# Tuning a minibinder against ribose-5-phosphate isomerase

The target is a bacterial ribose-5-phosphate isomerase, the enzyme that interconverts ribose 5-phosphate and ribulose 5-phosphate. Its site consists of a β-strand flanked by helices and loops. The 94-residue binder pairs its first strand with that strand, while its first helix and two further strands cover the neighboring surface.

Target sequence: MTQKVKSGEAERGIMVCGTGVGASIAANKVKGIRAAVCHDIHSAHQSVEHDDVNVMCIGAKIVGSWLAQDLVESYLTAEFSTDEDCRRRVEMLHAMDAEG

Starting binder sequence: HHHFRQRRVVIDVVNANLQVLGTAEYTREIRGDRISGTGTFTDADGEPVPGVRLDTLLDFMRRVLADPDDDDAAATDARKRARVRAFIAEQRRQ

Predicted complex (target, then binder):
């Protein structure tokens, strides 16, 4: 999945696993991937808006299907902000990724 | 760049060993705030089933991922893969 997001074949990815934690760590090893675990609607939206998250990870052992549905909707309706601070933050993440 | 086109979204069901048990693909319309009503789910062997609702998929993901891993990793993987195959068969009857 991360390769499809990295290549642009898919614009966004979602990984559903037990807790989401291991999946997010693994996804973040792939250059160009910004992965986050989101278990509340606000963080799901803000992850895209402020950090341009392109892989959301959720834990099926943590959230029920109703919340998971809301998380997916919140994540997918969000758009990356055009604010200079947000752009600079993502540029810093890319620079760290390239150095790593 | 703004584009008036459908966005492809990929959802992976991932086991504890980080292997993908199956993948669903949905399309979100750029001007809408909703995923299109159904998507195509494909198992690890490449067998697809269209017409899978998001709520159905998320409910299935919870059930298959709630199944605890045991000491026998091969048996756990086989059991979860069997659950995925059963899900595809059920959806094909819909």
């Amino acid at each position: 999945m991360t390769q499809k997001v990295k290549s642009g074949e898919a614009e966004r990815g979602i990984m559903v696993c037990g807790t989401g934690v291991g999946a997010s760590i693994a996804a973040n090893k792939v250059k160009g991937i910004r992965a986050a675990v989101c278990h509340d609607i606000h963080s799901a939206h803000q992850s895209v808006e402020h950090d341009d998250v392109n892989v959301m990870c959720i834990g099926a052992k943590i959230v029920g299907s109703w919340l998971a549905q809301d998380l997916v909707e919140s994540y997918l309706t969000a758009e990356f902000s055009t604010d200079e601070d947000c752009r600079r933050r993502v540029e810093m993440l890319h620079a760290m990724d390239a150095e790593g | 760049h703004h584009h008036f086109r459908q966005r492809r979204v990929v959802i992976d069901v991932v086991n504890a060993n980080l292997q993908v048990l199956g993948t669903a693909e949905y399309t979100r319309e750029i001007r809408g705030d909703r995923i299109s009503g159904t998507g195509t789910f494909t198992d690890a062997d490449g067998e697809p089933v269209p017409g899978v609702r998001l709520d159905t998929l998320l409910d299935f993901m919870r059930r298959v991922l709630a199944d605890p891993d045991d000491d026998d990793a091969a048996a756990t993987d086989a059991r979860k893969r069997a659950r995925v195959r059963a899900f595809i068969a059920e959806q094909r009857r819909q």

All structures and effects on binding described here are computed predictions, not laboratory measurements. Each variant is built on the reference, the best design so far, and its substitutions carry forward only if it ranks higher. Target residues are labelled as such, and all others belong to the binder.

## 1. D55N

With D55N, predicted binding holds steady. D55 sits in the first helix and only grazes target Q69, as does the asparagine. Removing a charge while keeping the shape seems to matter little at so marginal a contact. The starting design remains the reference.

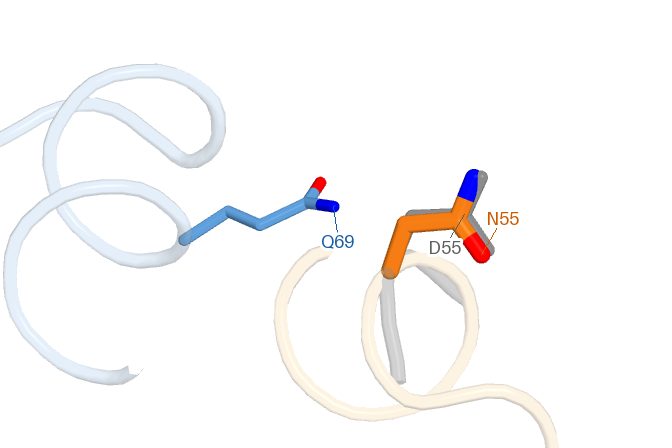
D55N beside target Q69, with the old side chain in gray, the new one in orange and target residues in blue. These views use one predicted model apiece and draw its polar contacts as dashes; the description keeps to bonds found in a majority of the models.

## 2. R28I/D33Y/L58S

Modelling R28I/D33Y/L58S suggests essentially unchanged binding. On the second strand, isoleucine takes over the arginine's contact with target L76, while the loop tyrosine at 33 meets target T77 more lightly than aspartate did. In the helix, serine gives up the leucine's packing against target A68 and Q69 and touches target S65 instead. Elsewhere, I35 loses target L76 and R8 gains hydrogen bonds to the target backbone, so gains and losses may cancel.

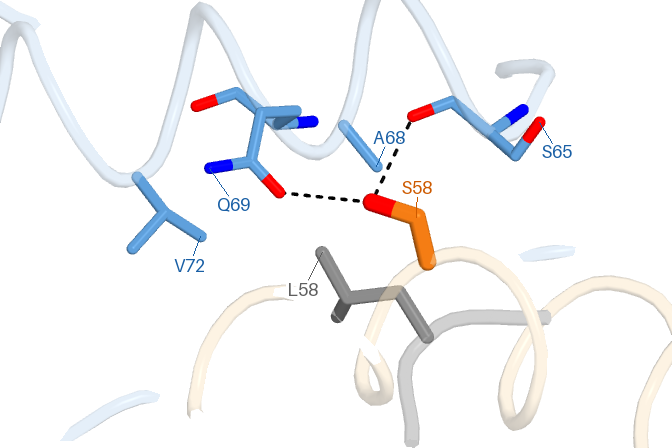
L58S with target S65, A68, Q69 and V72.

## 3. R8G/V14A/L65D

Against the reference, R8G/V14A/L65D is predicted to bind worse. Both first-strand positions keep their backbone hydrogen bonds, but A14 no longer reaches target M15. In the helix, D65 trades the leucine's packing against target V16 and C17 for a salt bridge with target K61. Lost hydrophobic contact is a plausible cause, and glycine may also loosen the strand, but the effects cannot be separated.

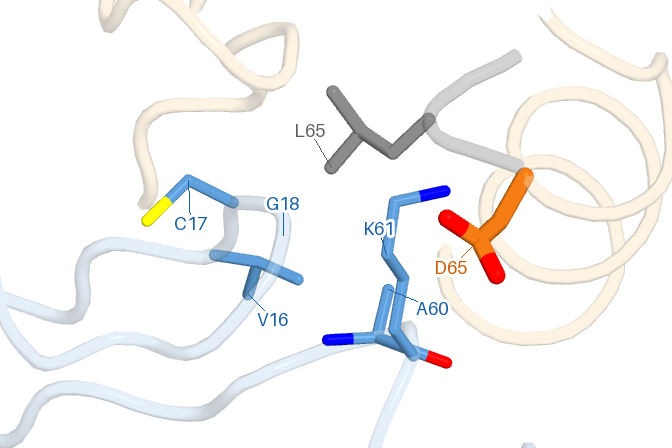
L65D with target V16, C17, A60 and K61.

## 4. R62A

R62A gives a binder predicted to be on par with the reference. The helix arginine lies against target G64, whereas alanine only brushes target A60. Nearby, D59 gains a hydrogen bond to target S65. The long, charged side chain apparently adds little here.

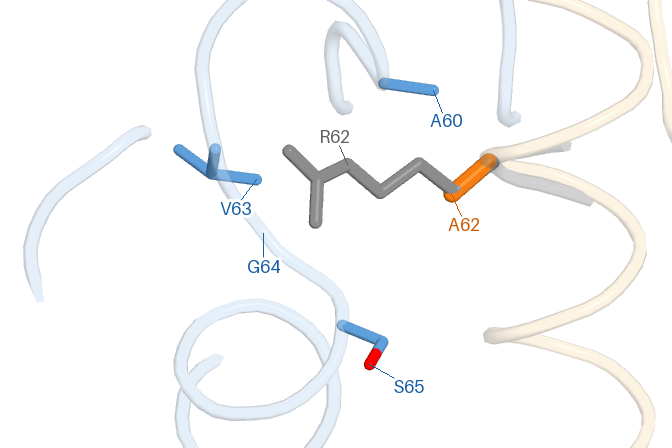
R62A with target A60, V63, G64 and S65.

## 5. R8P

When R8P is introduced, the modelled complex is tighter. Proline keeps the backbone hydrogen bond with target E11 and adds packing against target A10. The surrounding arginines also rearrange: R7 leaves its salt bridges with target E11 and E79 but escapes the like charge of target R12, and R28 pairs with target E11. The gain could come from the packing, a stiffer backbone or this redistribution of charge. R8P becomes the reference.

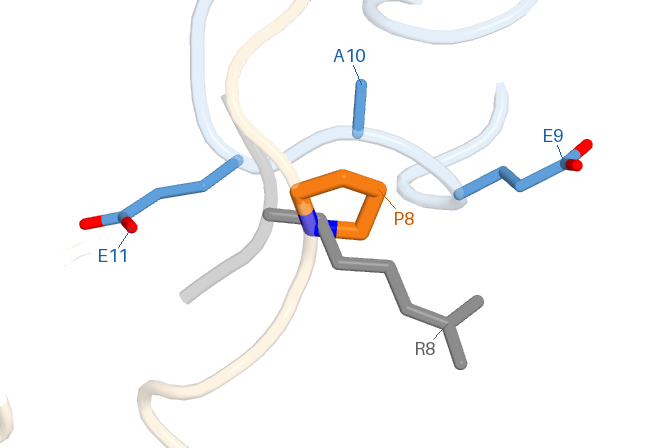
R8P with target E9, A10 and E11.

## 6. L65K

The L65K complex is predicted to be far weaker than the reference. Leucine covers target V16, C17 and A60, and lysine retains the latter two but loses target V16. The likely problem is placing a charged amine at a nonpolar patch, where it sheds water without gaining a salt bridge. Because the substitution stands alone, the large loss can be assigned to position 65.

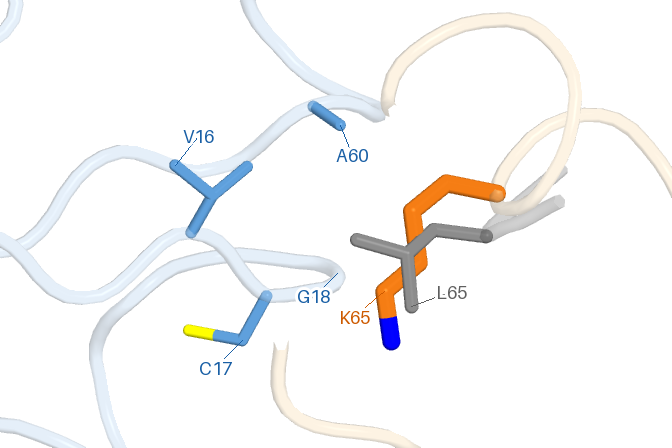
L65K with target V16, C17, G18 and A60.

## 7. R28V/D33S/L54F

With R28V/D33S/L54F, computed binding stays about level. V28 keeps contact with target L76 but drops the arginine's salt bridges to target E11 and E79, along with its proximity to target R12. R7 moves back toward target E11 and R12, perhaps compensating, and V14 slips off target M15. Loop position 33 and helix position 54 remain peripheral, and even the larger phenylalanine finds no firm contact.

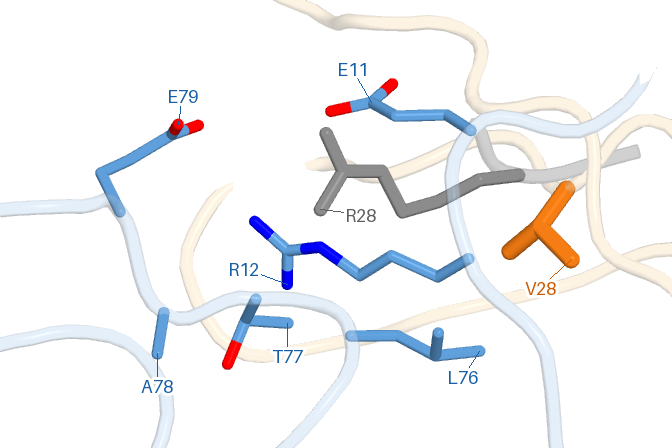
R28V with target E11, R12, L76 and E79.

## 8. D12M

Modelling D12M suggests poorer binding to the target. Methionine preserves this strand position's backbone hydrogen bonds with target I14 and V16, and its contact with target M1. V14 loses its packing against target M15, but that also happens in variant 7 without a net penalty. The contacts therefore do not really explain the result.

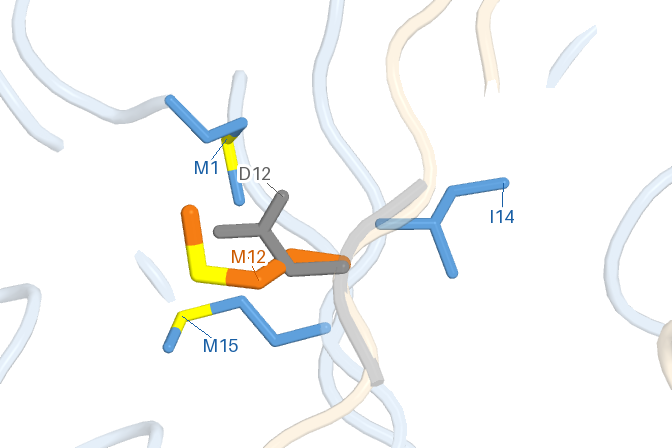
D12M with target M1, I14 and M15.

## 9. P8R/V14L/R28V

Compared with the reference, P8R/V14L/R28V is predicted to bind better. The restored R8 hydrogen-bonds to the backbone of target G8 and E9, and its own backbone now pairs with target R12 as well as E11. L14 offers a larger hydrophobic side chain to target M15. V28 stays against target L76, leaving R7 to form the salt bridge with target E11.

Variant 7 also contains R28V and shows no gain, which hints that the other substitutions, or the combination, matter. All three enter the new reference.

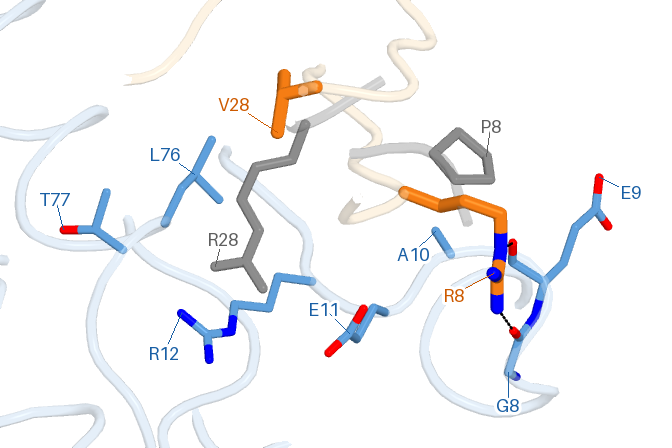
P8R and R28V with target G8, E9, E11, R12 and L76.

## 10. R5V/R7N/L65F

R5V/R7N/L65F is expected to make a poorer binder than the reference. Replacing the two first-strand arginines removes the salt bridges from R5 to target E79 and from R7 to target E11 and E79. F65 retains the leucine's contacts and extends to target G18. The lost charge pairing is the most visible explanation, although the rigid aromatic ring could also fit less well.

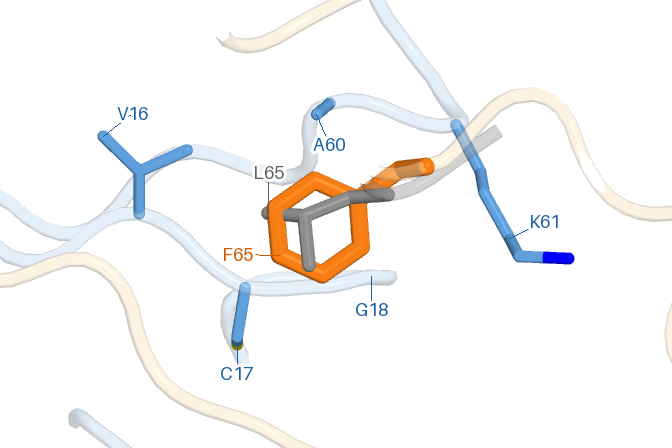
L65F with target V16, C17, G18 and A60.

## 11. R5Y/R34E/I35T

When R5Y/R34E/I35T is introduced, the predicted complex is weaker. Y5 replaces a salt bridge to target E79 with a hydrogen bond. On the third strand, R34E reverses the charge that paired with target E73, and the smaller, more polar T35 loses the isoleucine's packing against target L76. Both charge and shape seem less suited to this target helix, though no single substitution can be blamed.

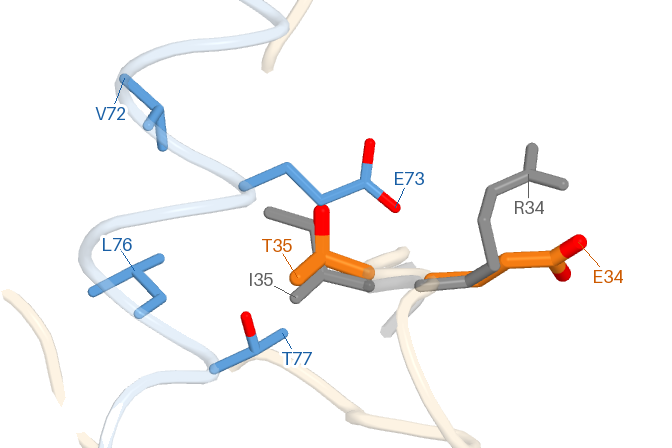
I35T and R34E with target V72, E73, L76 and T77.

## 12. V10L/I11V/R34I

The V10L/I11V/R34I variant is modelled as binding less tightly than the reference. L10 preserves the strand pairing and additionally reaches target K4, while V11 still meets target I14. I34 cannot form the salt bridge with target E73, and I35 loses its backbone hydrogen bond to the same residue. Together with variant 11, this suggests that R34 is useful, but altered packing along the first strand may also contribute.

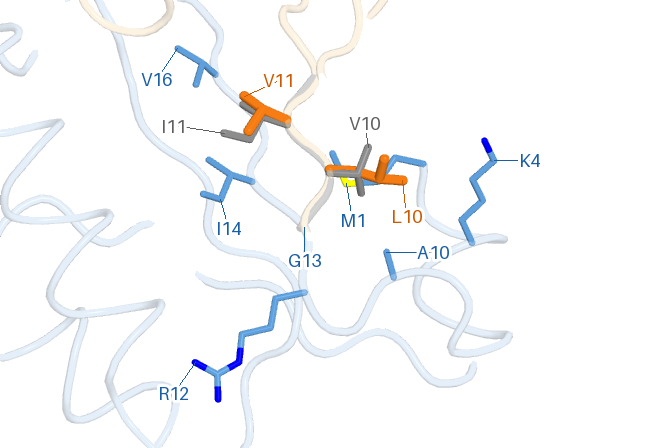
V10L and I11V with target M1, K4, A10 and I14.

## 13. R8L

With R8L, predicted binding weakens. Leucine keeps the backbone pairing and packs against target A10, but cannot make the arginine's hydrogen bonds to the backbone of target G8 and E9. Those bonds probably matter in this reference. Proline also contacts target A10 in variant 5, but it replaces an arginine that lacks these bonds there, and it constrains the backbone as leucine cannot.

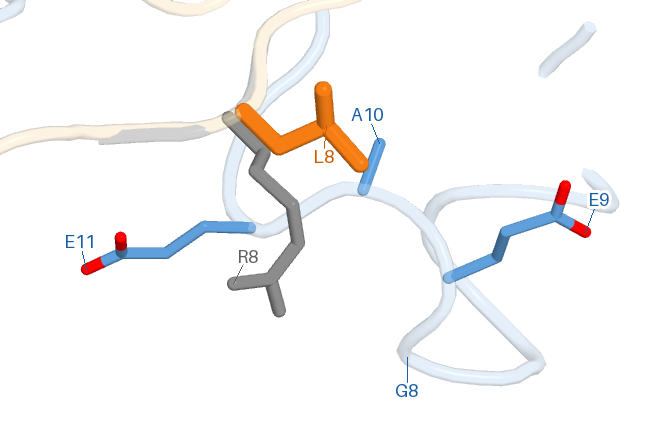
R8L with target G8, E9, A10 and E11.

## 14. R62M

Modelling R62M suggests better binding to the target. Where arginine lies along target G64 and S65, methionine settles among target V16, I58, A60, V63, S65 and A68. A flexible, uncharged chain plausibly suits this mostly nonpolar pocket, which the alanine of variant 4 is too short to fill. Other contacts shift too, with D55 gaining a backbone hydrogen bond to target Q69 and I35 reaching target V72. R62M joins the reference.

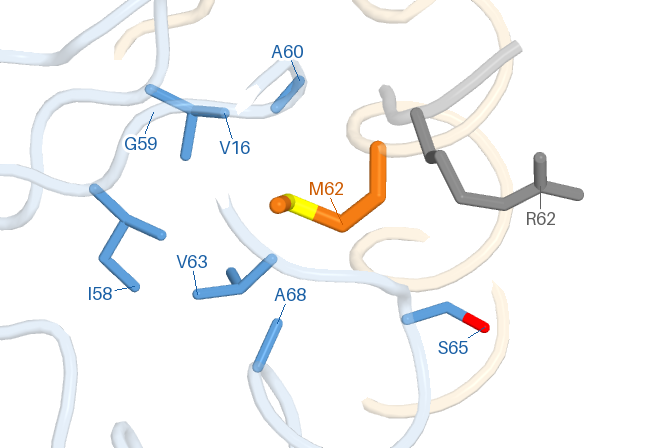
R62M with target V16, I58, A60, V63, S65 and A68.

## 15. D33A

D33A yields a binder expected to match the reference. Aspartate and alanine both only skim target E73 and T77, and although I35 loses contact with target L76, no net cost appears. Tyrosine and serine at 33 also occur in neutral variants, so this loop position looks permissive. The reference keeps D33.

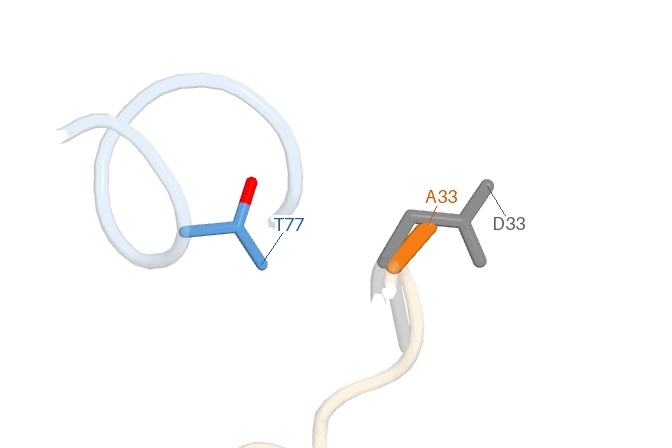
D33A beside target T77.

## 16. V13M/M61Y/D67E

Relative to the reference, V13M/M61Y/D67E is predicted to bind better. The direct contacts hardly change: strand position 13 still grazes target V16, helix position 61 still rests on it, and loop position 67 keeps its backbone hydrogen bond to target K61.

Around them, L58 gains target A68 and A66 gains target A60, while M62 loses target V16 and D59 packs less against target S65. The helix may be seated slightly differently, but the contacts offer no clear explanation. The three substitutions carry forward together.

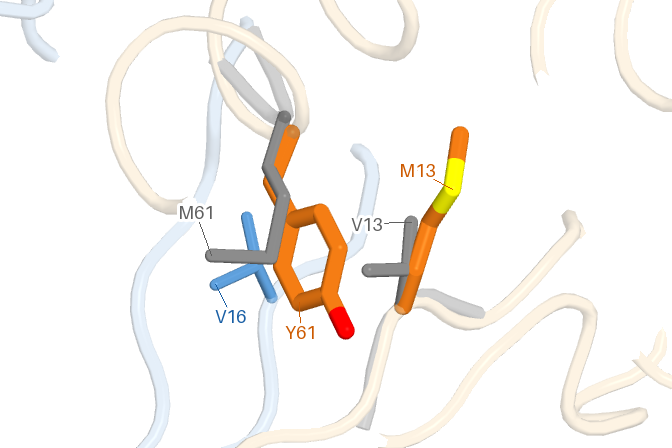
M61Y and V13M around target V16.

## 17. I11E/I35V/A66T

The I11E/I35V/A66T complex is computed to be less tight than the reference. E11 still contacts target I14, putting a carboxylate against a hydrophobic side chain. V35 keeps its hold on target E73 but no longer reaches target V72 or L76. T66 meets target A60 as alanine did, while nearby M62 loses target I58 and E67 loses its bond to target K61. The new charge and the thinner packing are both plausible causes.

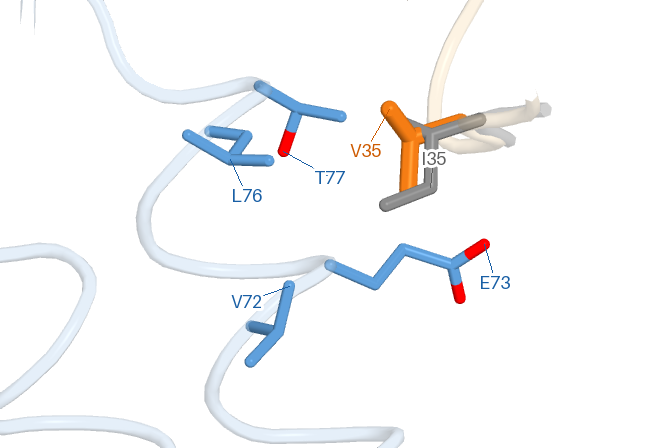
I35V with target V72, E73, L76 and T77.

## 18. R5Y

With R5Y, predicted binding is about the same. The salt bridge to target E79 disappears, and tyrosine finds no lasting contact in its place. That bridge appears dispensable, perhaps because water competes well for it. By inference, the losses in variants 10 and 11 owe more to their other substitutions than to position 5.

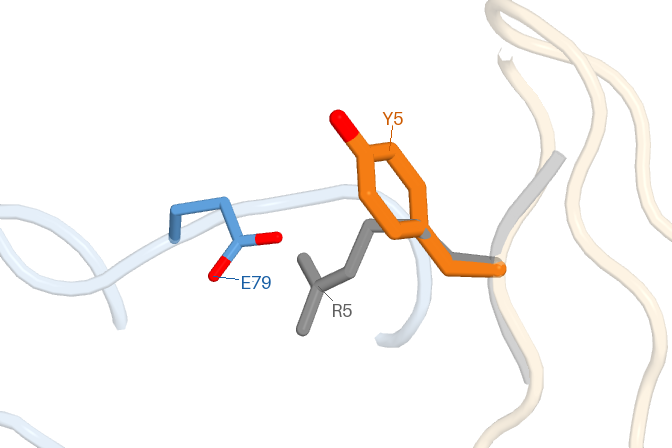
R5Y beside target E79.

## 19. M62A

Modelling M62A suggests little change in binding. Alanine keeps only the contact with target S65, giving up target I58, A60, V63 and A68. Given the gain in variant 14, the contacts do not explain this tolerance. The substitutions from variant 16 may make the helix less dependent on methionine, but that is untested. The reference retains M62.

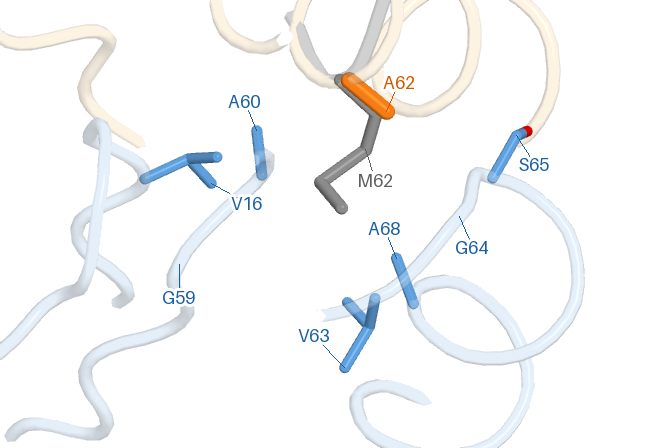
M62A with target V16, A60, V63, S65 and A68.

## The best design and what the target favors

The best design overall is variant 16, which is predicted to bind far better than the start. It carries V13M/V14L/R28V/M61Y/R62M/D67E, with position 8 back at its original arginine.

Final binder sequence: HHHFRQRRVVIDMLNANLQVLGTAEYTVEIRGDRISGTGTFTDADGEPVPGVRLDTLLDFYMRVLAEPDDDDAAATDARKRARVRAFIAEQRRQ

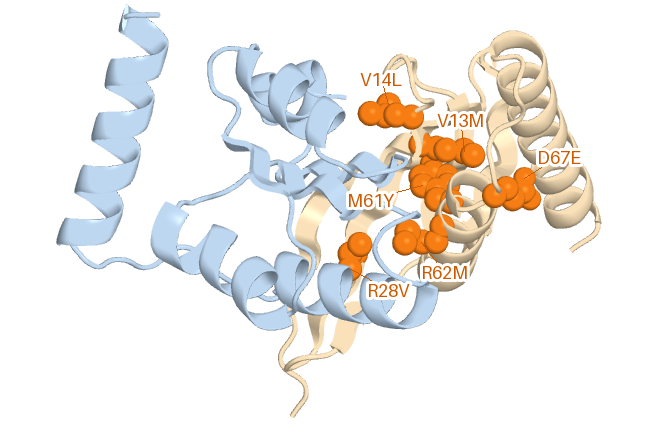
The final complex, with the target in pale blue, the binder in pale orange and side chains that differ from the start as orange spheres.

The predictions favor a binder strand that pairs through positions 8, 10, 12 and 14 with the target backbone from E11 to V16. Hydrophobic side chains accompany that pairing, with V10 against target M1 and A10, I11 against target I14, and L14 against target M15. Aspartate is preferred to methionine at 12, for unclear reasons. Position 8 depends on context: proline helps in the starting design, while arginine beats leucine where it can hydrogen-bond to the target loop.

In the helix, the clearest preference is for leucine at 65, over target V16 and C17. Methionine is favored over arginine at 62, although alanine does about as well in the final design. On the third strand, the models favor a positive R34 opposite target E73 and a full-sized hydrophobic I35 against target V72 and L76. R7 also looks worth keeping, but the evidence for these three residues comes from combined substitutions.

Positions 5, 33 and 55 appear to tolerate change. The predictions argue most strongly against a charge at 65, and more tentatively against a charge at 11, a smaller side chain at 35 or the loss of the positive charge at 34.